Engineer: Two sequences to start from. Here is the target, an HTH-type FeoC domain-containing protein from Legionellaceae, possibly one domain of the full protein: MLLQIRDYIGRQGVVSTQQLAREFHLDLPALQPMLDLWVGKGIIRKCQEKANCQSTCFKCRIQSLEYYQYLS
And here is the starting antibody Fv, heavy chain then light chain: VH: QVQLLESGAELARPGASVKLSCKASGYTFTDYHMQWVRQRPGQGLEWIGAIYAEDGFTRYSQKFKGKATLTADTSSSTASMQLSSLASEDSAVYYCARSKLAMDYWGQGTSVTVSS VL: DIQMTQSPSSLSASLGGKVTITCKANQDIANGLAWYQHKPGKGPRLLIYYASTLQSGISSRFSGSGSGRDYSFSISNLEPEDAATYYCLQNFGKSLTFGGGTKLEIK

Computed backbone of the complex, before any changes:
Amino acid sequence: MLLQIRDYIGRQGVVSTQQLAREFHLDLPALQPMLDLWVGKGIIRKCQEKANCQSTCFKCRIQSLEYYQYLS
Amino acid sequence: QVQLLESGAELARPGASVKLSCKASGYTFTDYHMQWVRQRPGQGLEWIGAIYAEDGFTRYSQKFKGKATLTADTSSSTASMQLSSLASEDSAVYYCARSKLAMDYWGQGTSVTVSS
Amino acid sequence: DIQMTQSPSSLSASLGGKVTITCKANQDIANGLAWYQHKPGKGPRLLIYYASTLQSGISSRFSGSGSGRDYSFSISNLEPEDAATYYCLQNFGKSLTFGGGTKLEIK
């Protein structure tokens, strides 16, 4: 599961926690420790909350949704 | 001292394949991605792909899917790129670069020349 | 794919002067941008990453700024060794994309 989450983020480039929860059929409390591990290894980072972008991943700040970017 | 030593210049015929190598030293090879970038004559830099050295996870530019194949050998701390079905437009200088937050150390470049 | 428009494509400046180079993305890249210096016969050199963070060992004469889609890179107090081609690189999306480059000549 841990590697599959990393690989998915790497293929997408940027993902939301909602997208990850849906893809892996996990709730957010189960998902968060795995994301924290990859952040700690420097493989992903949390995106800035106030970033506004044209992509659907960063279109708006909605309800505590968080986005993660693959670092390579 | 971090060093990336790339393999020597290649001369190839159209349709052939070549394998370029990048030997890393001076850091923990498995902690970093290795990136590959090319520069065609008179052109800017183009990203090819990246490999995570620990387990071989790869990402590719869409342009280079099917053209480039990245591998990493942790026992020799060597990243490799195979270029297949070479054409004249593949003539370029090819760089490896390690990365964690950015590509902070680069090899010297390997020239590939594809001629009929 | 994220496209990067870098301008100008070339420029000429005097010793001791200041230059500014820009990169514009076709979407928000959330500061996922780096700046590189490239001289003939050598591998590129990282100057700035995450839009504004100076790489270790790089002179503070180099600076980066910007957010969203619009990013700038400046060199102050120009020195002869600053003659090079400069590239931005976005590393936010599925692919990494270089800008087209800016060739800087020192008069």
Residues are numbered straight along each chain. Where does the antibody sit?

Analyst: On a patch built from three parts of the target: a helix with Arg6, Asp7 and Gly10; a strand residue, Arg45, with the loop just after it; and the chain's end, Gln69 to Ser72. The heavy chain covers the helix and much of the tail. Its Asp55 forms a salt bridge with target Arg6, Phe57 packs against Arg6, Asp7, Gly10 and Tyr70, and Arg59 hydrogen-bonds to Ser72 and the backbone of Gly10. The light chain reaches Arg45 through Tyr50 and Gln69 through the backbone of Asn91. All of this, structures and binding effects alike, is computed; nothing here has been measured.

Engineer: First edit: heavy-chain H33A. What does the histidine do?

Analyst: His33, in CDR-H1, hydrogen-bonds to target Tyr70 and packs on Tyr70 and Ser72. The edit is predicted to be very harmful, so the parent sequence stays. The model no longer places the mutant with confidence, so Ala33 has no contacts worth reading. A likely reason is that a lone methyl group can neither hydrogen-bond to Tyr70 nor fill the space of an aromatic ring.

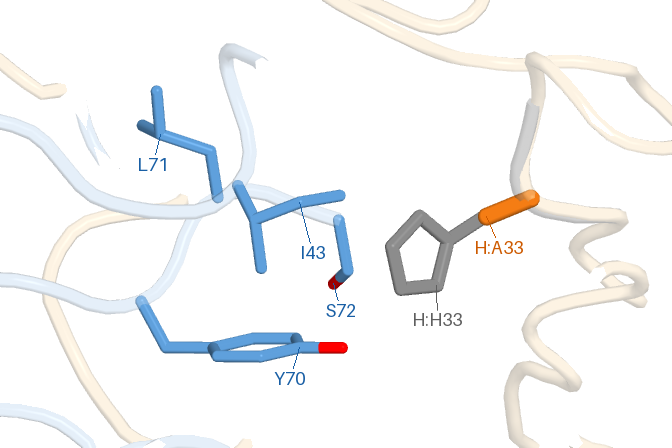
Heavy-chain H33A laid onto the earlier pose, with the old side chain in gray, the new one in orange and target Ile43, Tyr70, Leu71 and Ser72 in blue. The close-ups each come from a single predicted structure, whose polar contacts are dashed; only those that persist from model to model count as bonds in the text.

Engineer: Next, heavy-chain R59V, in CDR-H2.

Analyst: Arg59 holds the backbone of Gly10 and Ser72 by hydrogen bonds and packs on Tyr70. The mutant ranks worse, and the parent sequence is kept. Val59 makes only slight contact with Gly10. Valine is short and nonpolar, so it probably can't replace either the polar contacts or the reach of arginine.

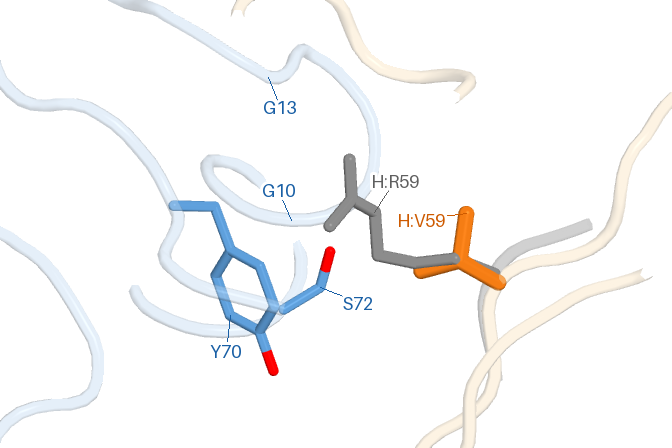
Heavy-chain R59V beside target Gly10, Gly13, Tyr70 and Ser72.

Engineer: Now the light chain: L96Y, in CDR-L3.

Analyst: Leu96 sits near the end of the target chain, with little more than a glancing contact to Ser72. With tyrosine there, computed binding goes up, and this mutant becomes the parent sequence. Tyr96 hydrogen-bonds to both the side chain and the backbone of Ser72. The gain probably comes from putting a polar group beside a polar residue that leucine could not engage.

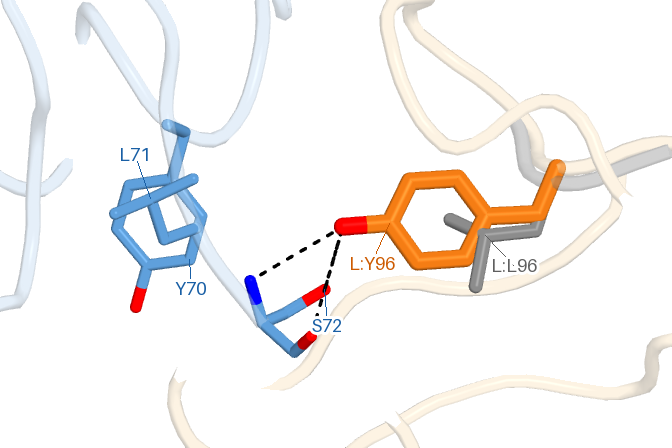
Light-chain L96Y beside target Tyr70, Leu71 and Ser72.

Engineer: With Tyr96 in place, heavy-chain Y52L. What is Tyr52 touching?

Analyst: It packs on target Ile43. The edit looks harmless: the mutant ranks about level with the parent sequence, which is retained. Leu52 still packs on Ile43 and also touches Arg6. One nonpolar side chain against another is a reasonable match, which may be why the aromatic ring isn't missed.

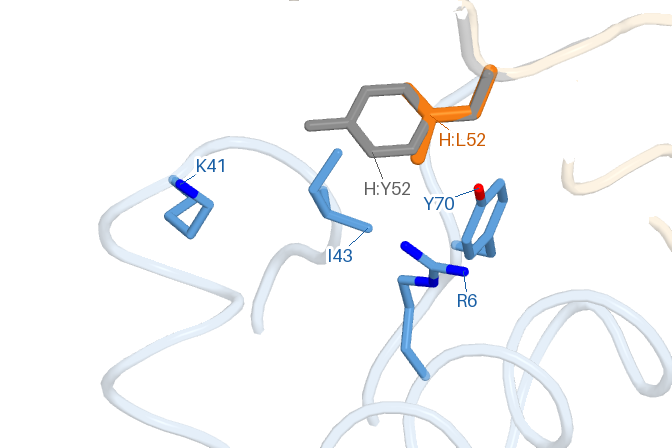
Heavy-chain Y52L beside target Arg6, Lys41, Ile43 and Tyr70.

Engineer: Light-chain D28P, in CDR-L1?

Analyst: In the parent sequence, Asp28 only grazes target Lys50, Ala51 and Gln54. Predicted binding hardly moves, and the edit is not carried forward. Pro28 has no lasting contact with the target, and light-chain Tyr50 loses its hydrogen bond to Arg45. Asp28 had little to lose, which fits the result, though the contacts don't show what offsets the change at Tyr50.

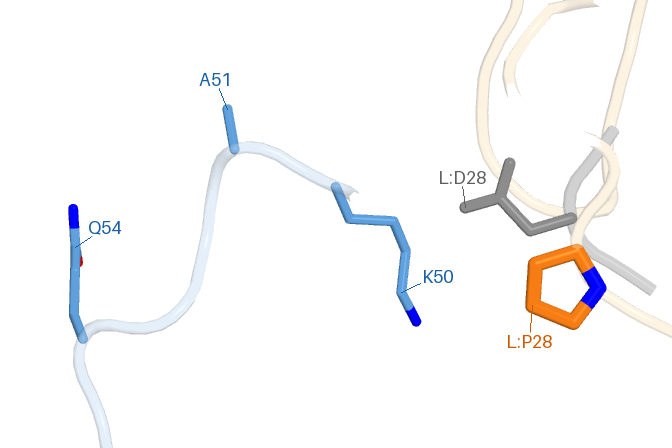
Light-chain D28P beside target Lys50, Ala51 and Gln54.

Engineer: Two edits together: heavy-chain L101D and light-chain Y96F.

Analyst: Leu101, in CDR-H3, lightly touches target Leu71, while Tyr96 makes the two hydrogen bonds to Ser72. The double mutant is predicted to weaken binding, so the parent sequence remains. Asp101 still just brushes Leu71. Phe96 packs on Ser72 without hydrogen bonds, and Tyr50 again loses its bond to Arg45. Losing the tyrosine hydroxyl is a plausible cause, but the pair doesn't separate it from the new charge at 101.

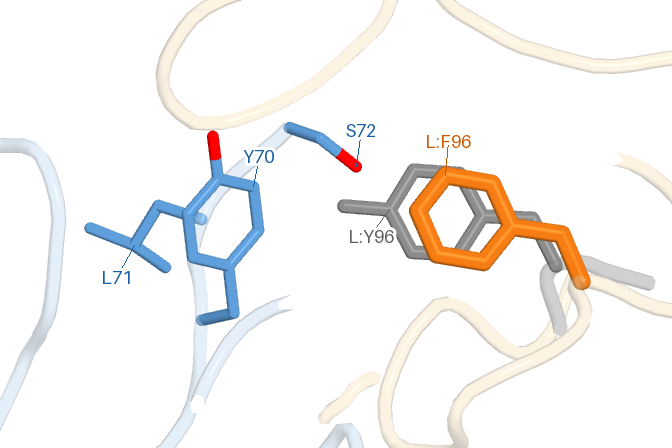
Light-chain Y96F beside target Tyr70, Leu71 and Ser72.

Engineer: Heavy-chain A50Y, in CDR-H2?

Analyst: Ala50 is a small residue with a slight contact to target Ser72. The modelled interaction gets much weaker, and the parent sequence is unchanged. No trustworthy placement comes out for the mutant, so contacts for Tyr50 can't be interpreted. Size is the likely problem: a bulky ring replaces a methyl group close to the target's tail.

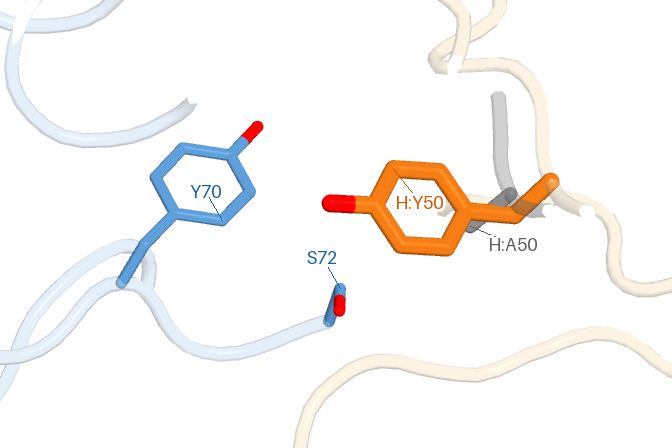
Heavy-chain A50Y beside target Tyr70 and Ser72.

Engineer: Another pair: heavy-chain F57N and K100Y.

Analyst: Phe57 packs on target Asp7, Gly10 and Tyr70; Lys100, in CDR-H3, lies lightly against Gly42, Leu71 and Ser72. This mutant ranks far worse and is dropped. The antibody is modelled in a different pose, where Asn57 packs on His25 and Tyr100 meets Thr17, Gln18, Ala21, Leu28 and Ile62. Swapping aromatic Phe57 for a small polar residue may loosen the original site, but with two edits and a moved antibody, neither can be blamed alone.

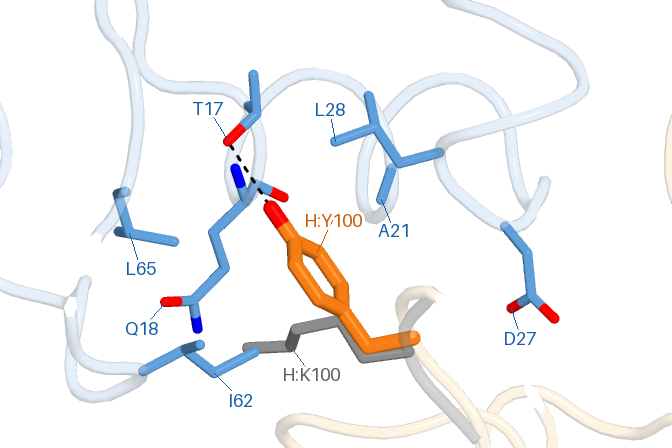
Heavy-chain K100Y in the new pose, with the old binder laid onto it, beside target Thr17, Gln18, Ala21, Asp27, Leu28, Ile62 and Leu65.

Engineer: Heavy-chain L101D again, this time with light-chain N91R.

Analyst: Leu101 has its light touch on Leu71, and Asn91 hydrogen-bonds to target Gln69 through its own backbone. The outcome is neutral, and the parent sequence holds. Arg91 keeps that backbone bond, and its side chain adds one to the backbone of Ser72. Heavy-chain His33 gains a bond to the backbone of Leu71 and Tyr96 packs on Ser72, while Tyr50 loses its bond to Arg45. A bond made by the backbone can survive a side-chain swap, which may be why position 91 tolerates arginine. Why the new contacts bring no predicted gain isn't clear.

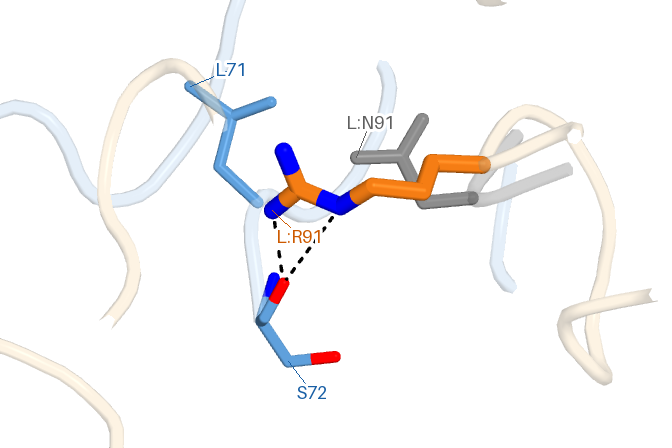
Light-chain N91R beside target Leu71 and Ser72.

Engineer: Heavy-chain R59I together with light-chain F92L?

Analyst: Arg59 has its bonds to Gly10 and Ser72 and its packing on Tyr70; Phe92 packs on target Val14. Computed binding goes down, so neither edit is adopted. Ile59 packs on Gly10 and Tyr70 but makes no hydrogen bonds. Leu92 packs on Val14 and Gln69, and Tyr96 now packs on Ser72. Two light-chain bonds to Arg45 disappear, from Tyr50 and from the backbone of Ala30. The lost polar contacts of Arg59 are a likely factor, in line with R59V, though F92L could contribute.

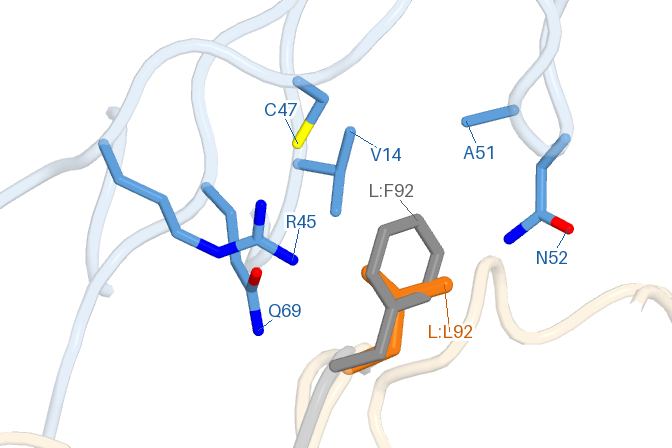
Light-chain F92L beside target Val14, Arg45, Cys47, Ala51, Asn52 and Gln69.

Engineer: Light-chain G93K, in CDR-L3.

Analyst: Gly93 barely meets target Gly13. The edit is predicted to be harmful, and the parent sequence stays in place. Lys93 does pack on Gly13 and Val14, and heavy-chain Leu101 packs on Leu71. However, Arg59 trades its bond to the Gly10 backbone for packing there and leaves Tyr70, and Ala30 loses its backbone bond to Arg45. The long, charged side chain finds no opposite charge, so its added contacts probably don't repay those losses.

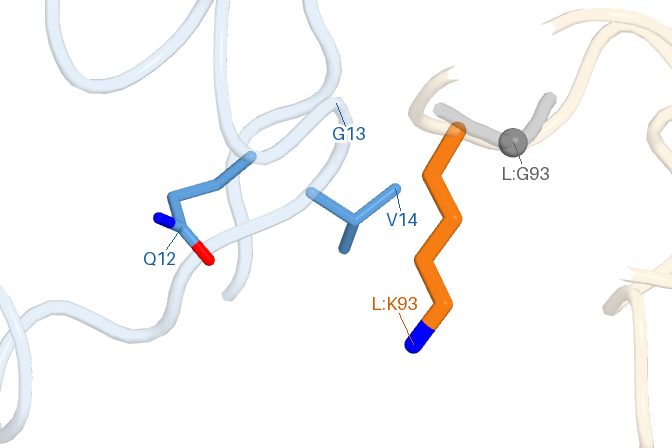
Light-chain G93K beside target Gln12, Gly13 and Val14.

Engineer: Two in CDR-L1: light-chain D28G and G32L.

Analyst: Asp28 has its faint contacts around Lys50, and Gly32 is just within reach of target Arg45. The mutant ranks worse, leaving the parent sequence as it was. Gly28 has no steady contact, while Leu32 packs on Gln69. Leucine is nonpolar and offers Arg45 and Gln69 no hydrogen bond, which may be part of the cost; the two edits weren't separated.

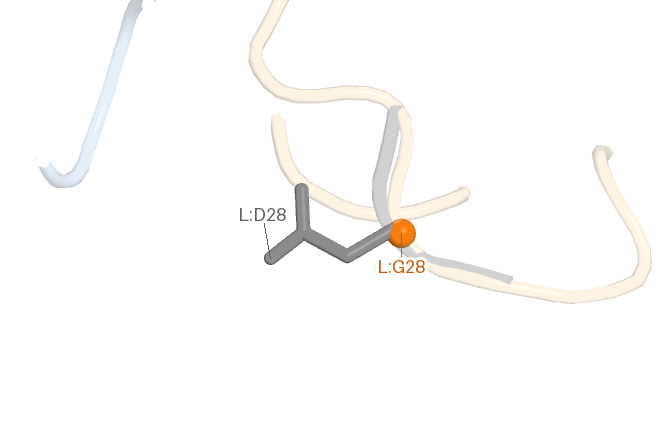
Light-chain D28G, with the old binder laid onto the new pose and no target residue close enough to be drawn.

Engineer: Heavy-chain Y52F/D55N?

Analyst: Tyr52 packs on Ile43, and Asp55 forms the salt bridge with target Arg6. Predicted binding drops sharply, so the parent sequence goes on. The model loses confidence in where this mutant sits, so its contacts say nothing reliable. Asparagine has no charge to pair with Arg6, which makes D55N the likelier culprit, since Y52L was harmless. That remains an inference.

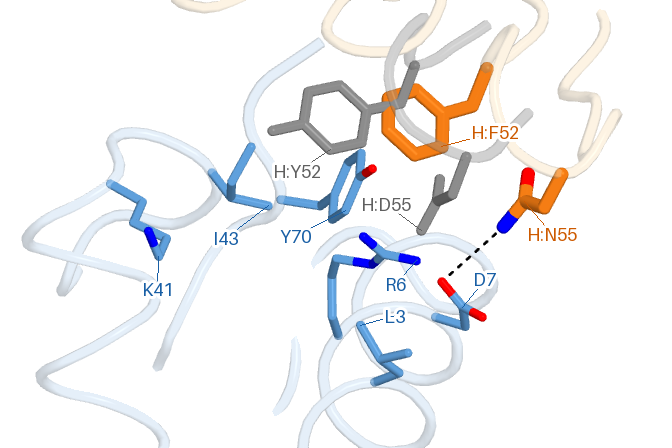
Heavy-chain Y52F/D55N beside target Leu3, Arg6, Asp7, Lys41, Ile43 and Tyr70.

Engineer: Heavy-chain Y52L returns, now with light-chain G32S.

Analyst: Tyr52 is on Ile43 and Gly32 is close to Arg45, as before. This mutant is predicted to strengthen binding and becomes the new parent sequence. Leu52 packs on Ile43, and Ser32 hydrogen-bonds to target Arg45 and Gln69. Because Y52L alone changed little, the small polar serine probably brings most of the gain, unless the two edits work only together.

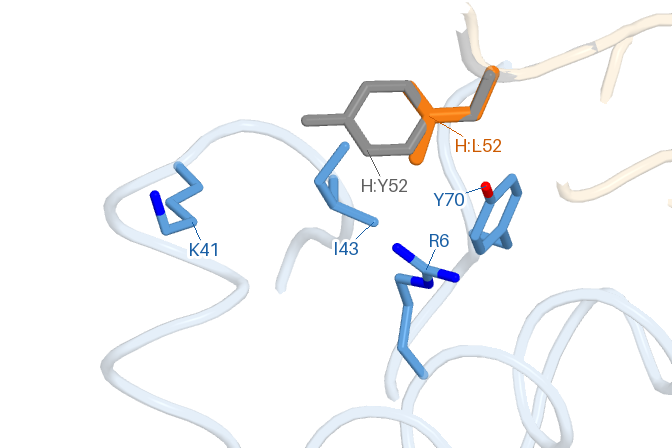
Heavy-chain Y52L beside target Arg6, Lys41, Ile43 and Tyr70.

Engineer: On that parent sequence, heavy-chain Q35N and light-chain A30N.

Analyst: Gln35, in CDR-H1, hydrogen-bonds to the backbone of target Ser72; Ala30, in CDR-L1, lies lightly against Arg45, Cys47 and Glu49. The pair is predicted to be helpful and is carried forward. Asn35 retains only a slight contact with Ser72, but Asn30 packs on Cys47 and hydrogen-bonds to the backbone of Gln48. Elsewhere, His33 bonds to the backbone of Leu71, Lys100 to the backbone of Lys41, and Tyr96 packs on Ser72. A polar side chain at 30 suits that exposed backbone, but the share due to each edit is unknown.

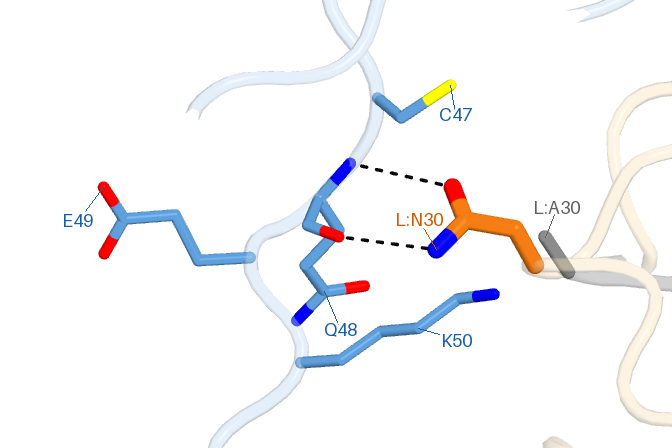
Light-chain A30N beside target Cys47, Gln48, Glu49 and Lys50.

Engineer: Which sequence ends up best?

Analyst: This last mutant. It carries heavy-chain Q35N/Y52L and light-chain A30N/G32S/L96Y, and it ranks far better than the starting design, with a confidently modelled interface. Whether it binds in reality is unknown. Best design: VH: QVQLLESGAELARPGASVKLSCKASGYTFTDYHMNWVRQRPGQGLEWIGAILAEDGFTRYSQKFKGKATLTADTSSSTASMQLSSLASEDSAVYYCARSKLAMDYWGQGTSVTVSS VL: DIQMTQSPSSLSASLGGKVTITCKANQDINNSLAWYQHKPGKGPRLLIYYASTLQSGISSRFSGSGSGRDYSFSISNLEPEDAATYYCLQNFGKSYTFGGGTKLEIK

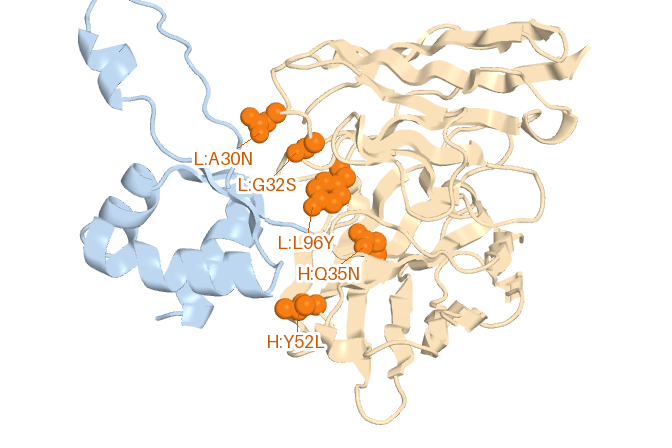
The whole final complex, with the target in pale blue, the binder in pale orange and the side chains that differ from the start as orange spheres.

Engineer: So what does this target want from a binder?

Analyst: The predictions favor polar side chains around the target's tail. Light-chain Tyr96 supplies hydrogen bonds to Ser72 that leucine didn't. Heavy-chain His33 and Arg59 look important too: alanine at 33 and valine at 59 are each predicted to be harmful alone, and isoleucine at 59 did no better as part of a pair.

On the helix, keep a negative charge at heavy-chain 55 facing Arg6 and an aromatic residue at 57 against Gly10 and Tyr70. Both rest on double mutants, so hold them with some caution. Heavy-chain 52 needs only a nonpolar side chain for Ile43, and leucine serves.

Near Arg45 and the loop after it, small polar residues are favored: serine at light-chain 32 and, less certainly, asparagine at 30. Leucine at 32 appeared only in a pair that ranked worse.

What to avoid is bulk at heavy-chain 50, where tyrosine is predicted to be very costly, and a long charged side chain at light-chain 93. More contacts alone are no guide: that lysine gained some and still ranked worse.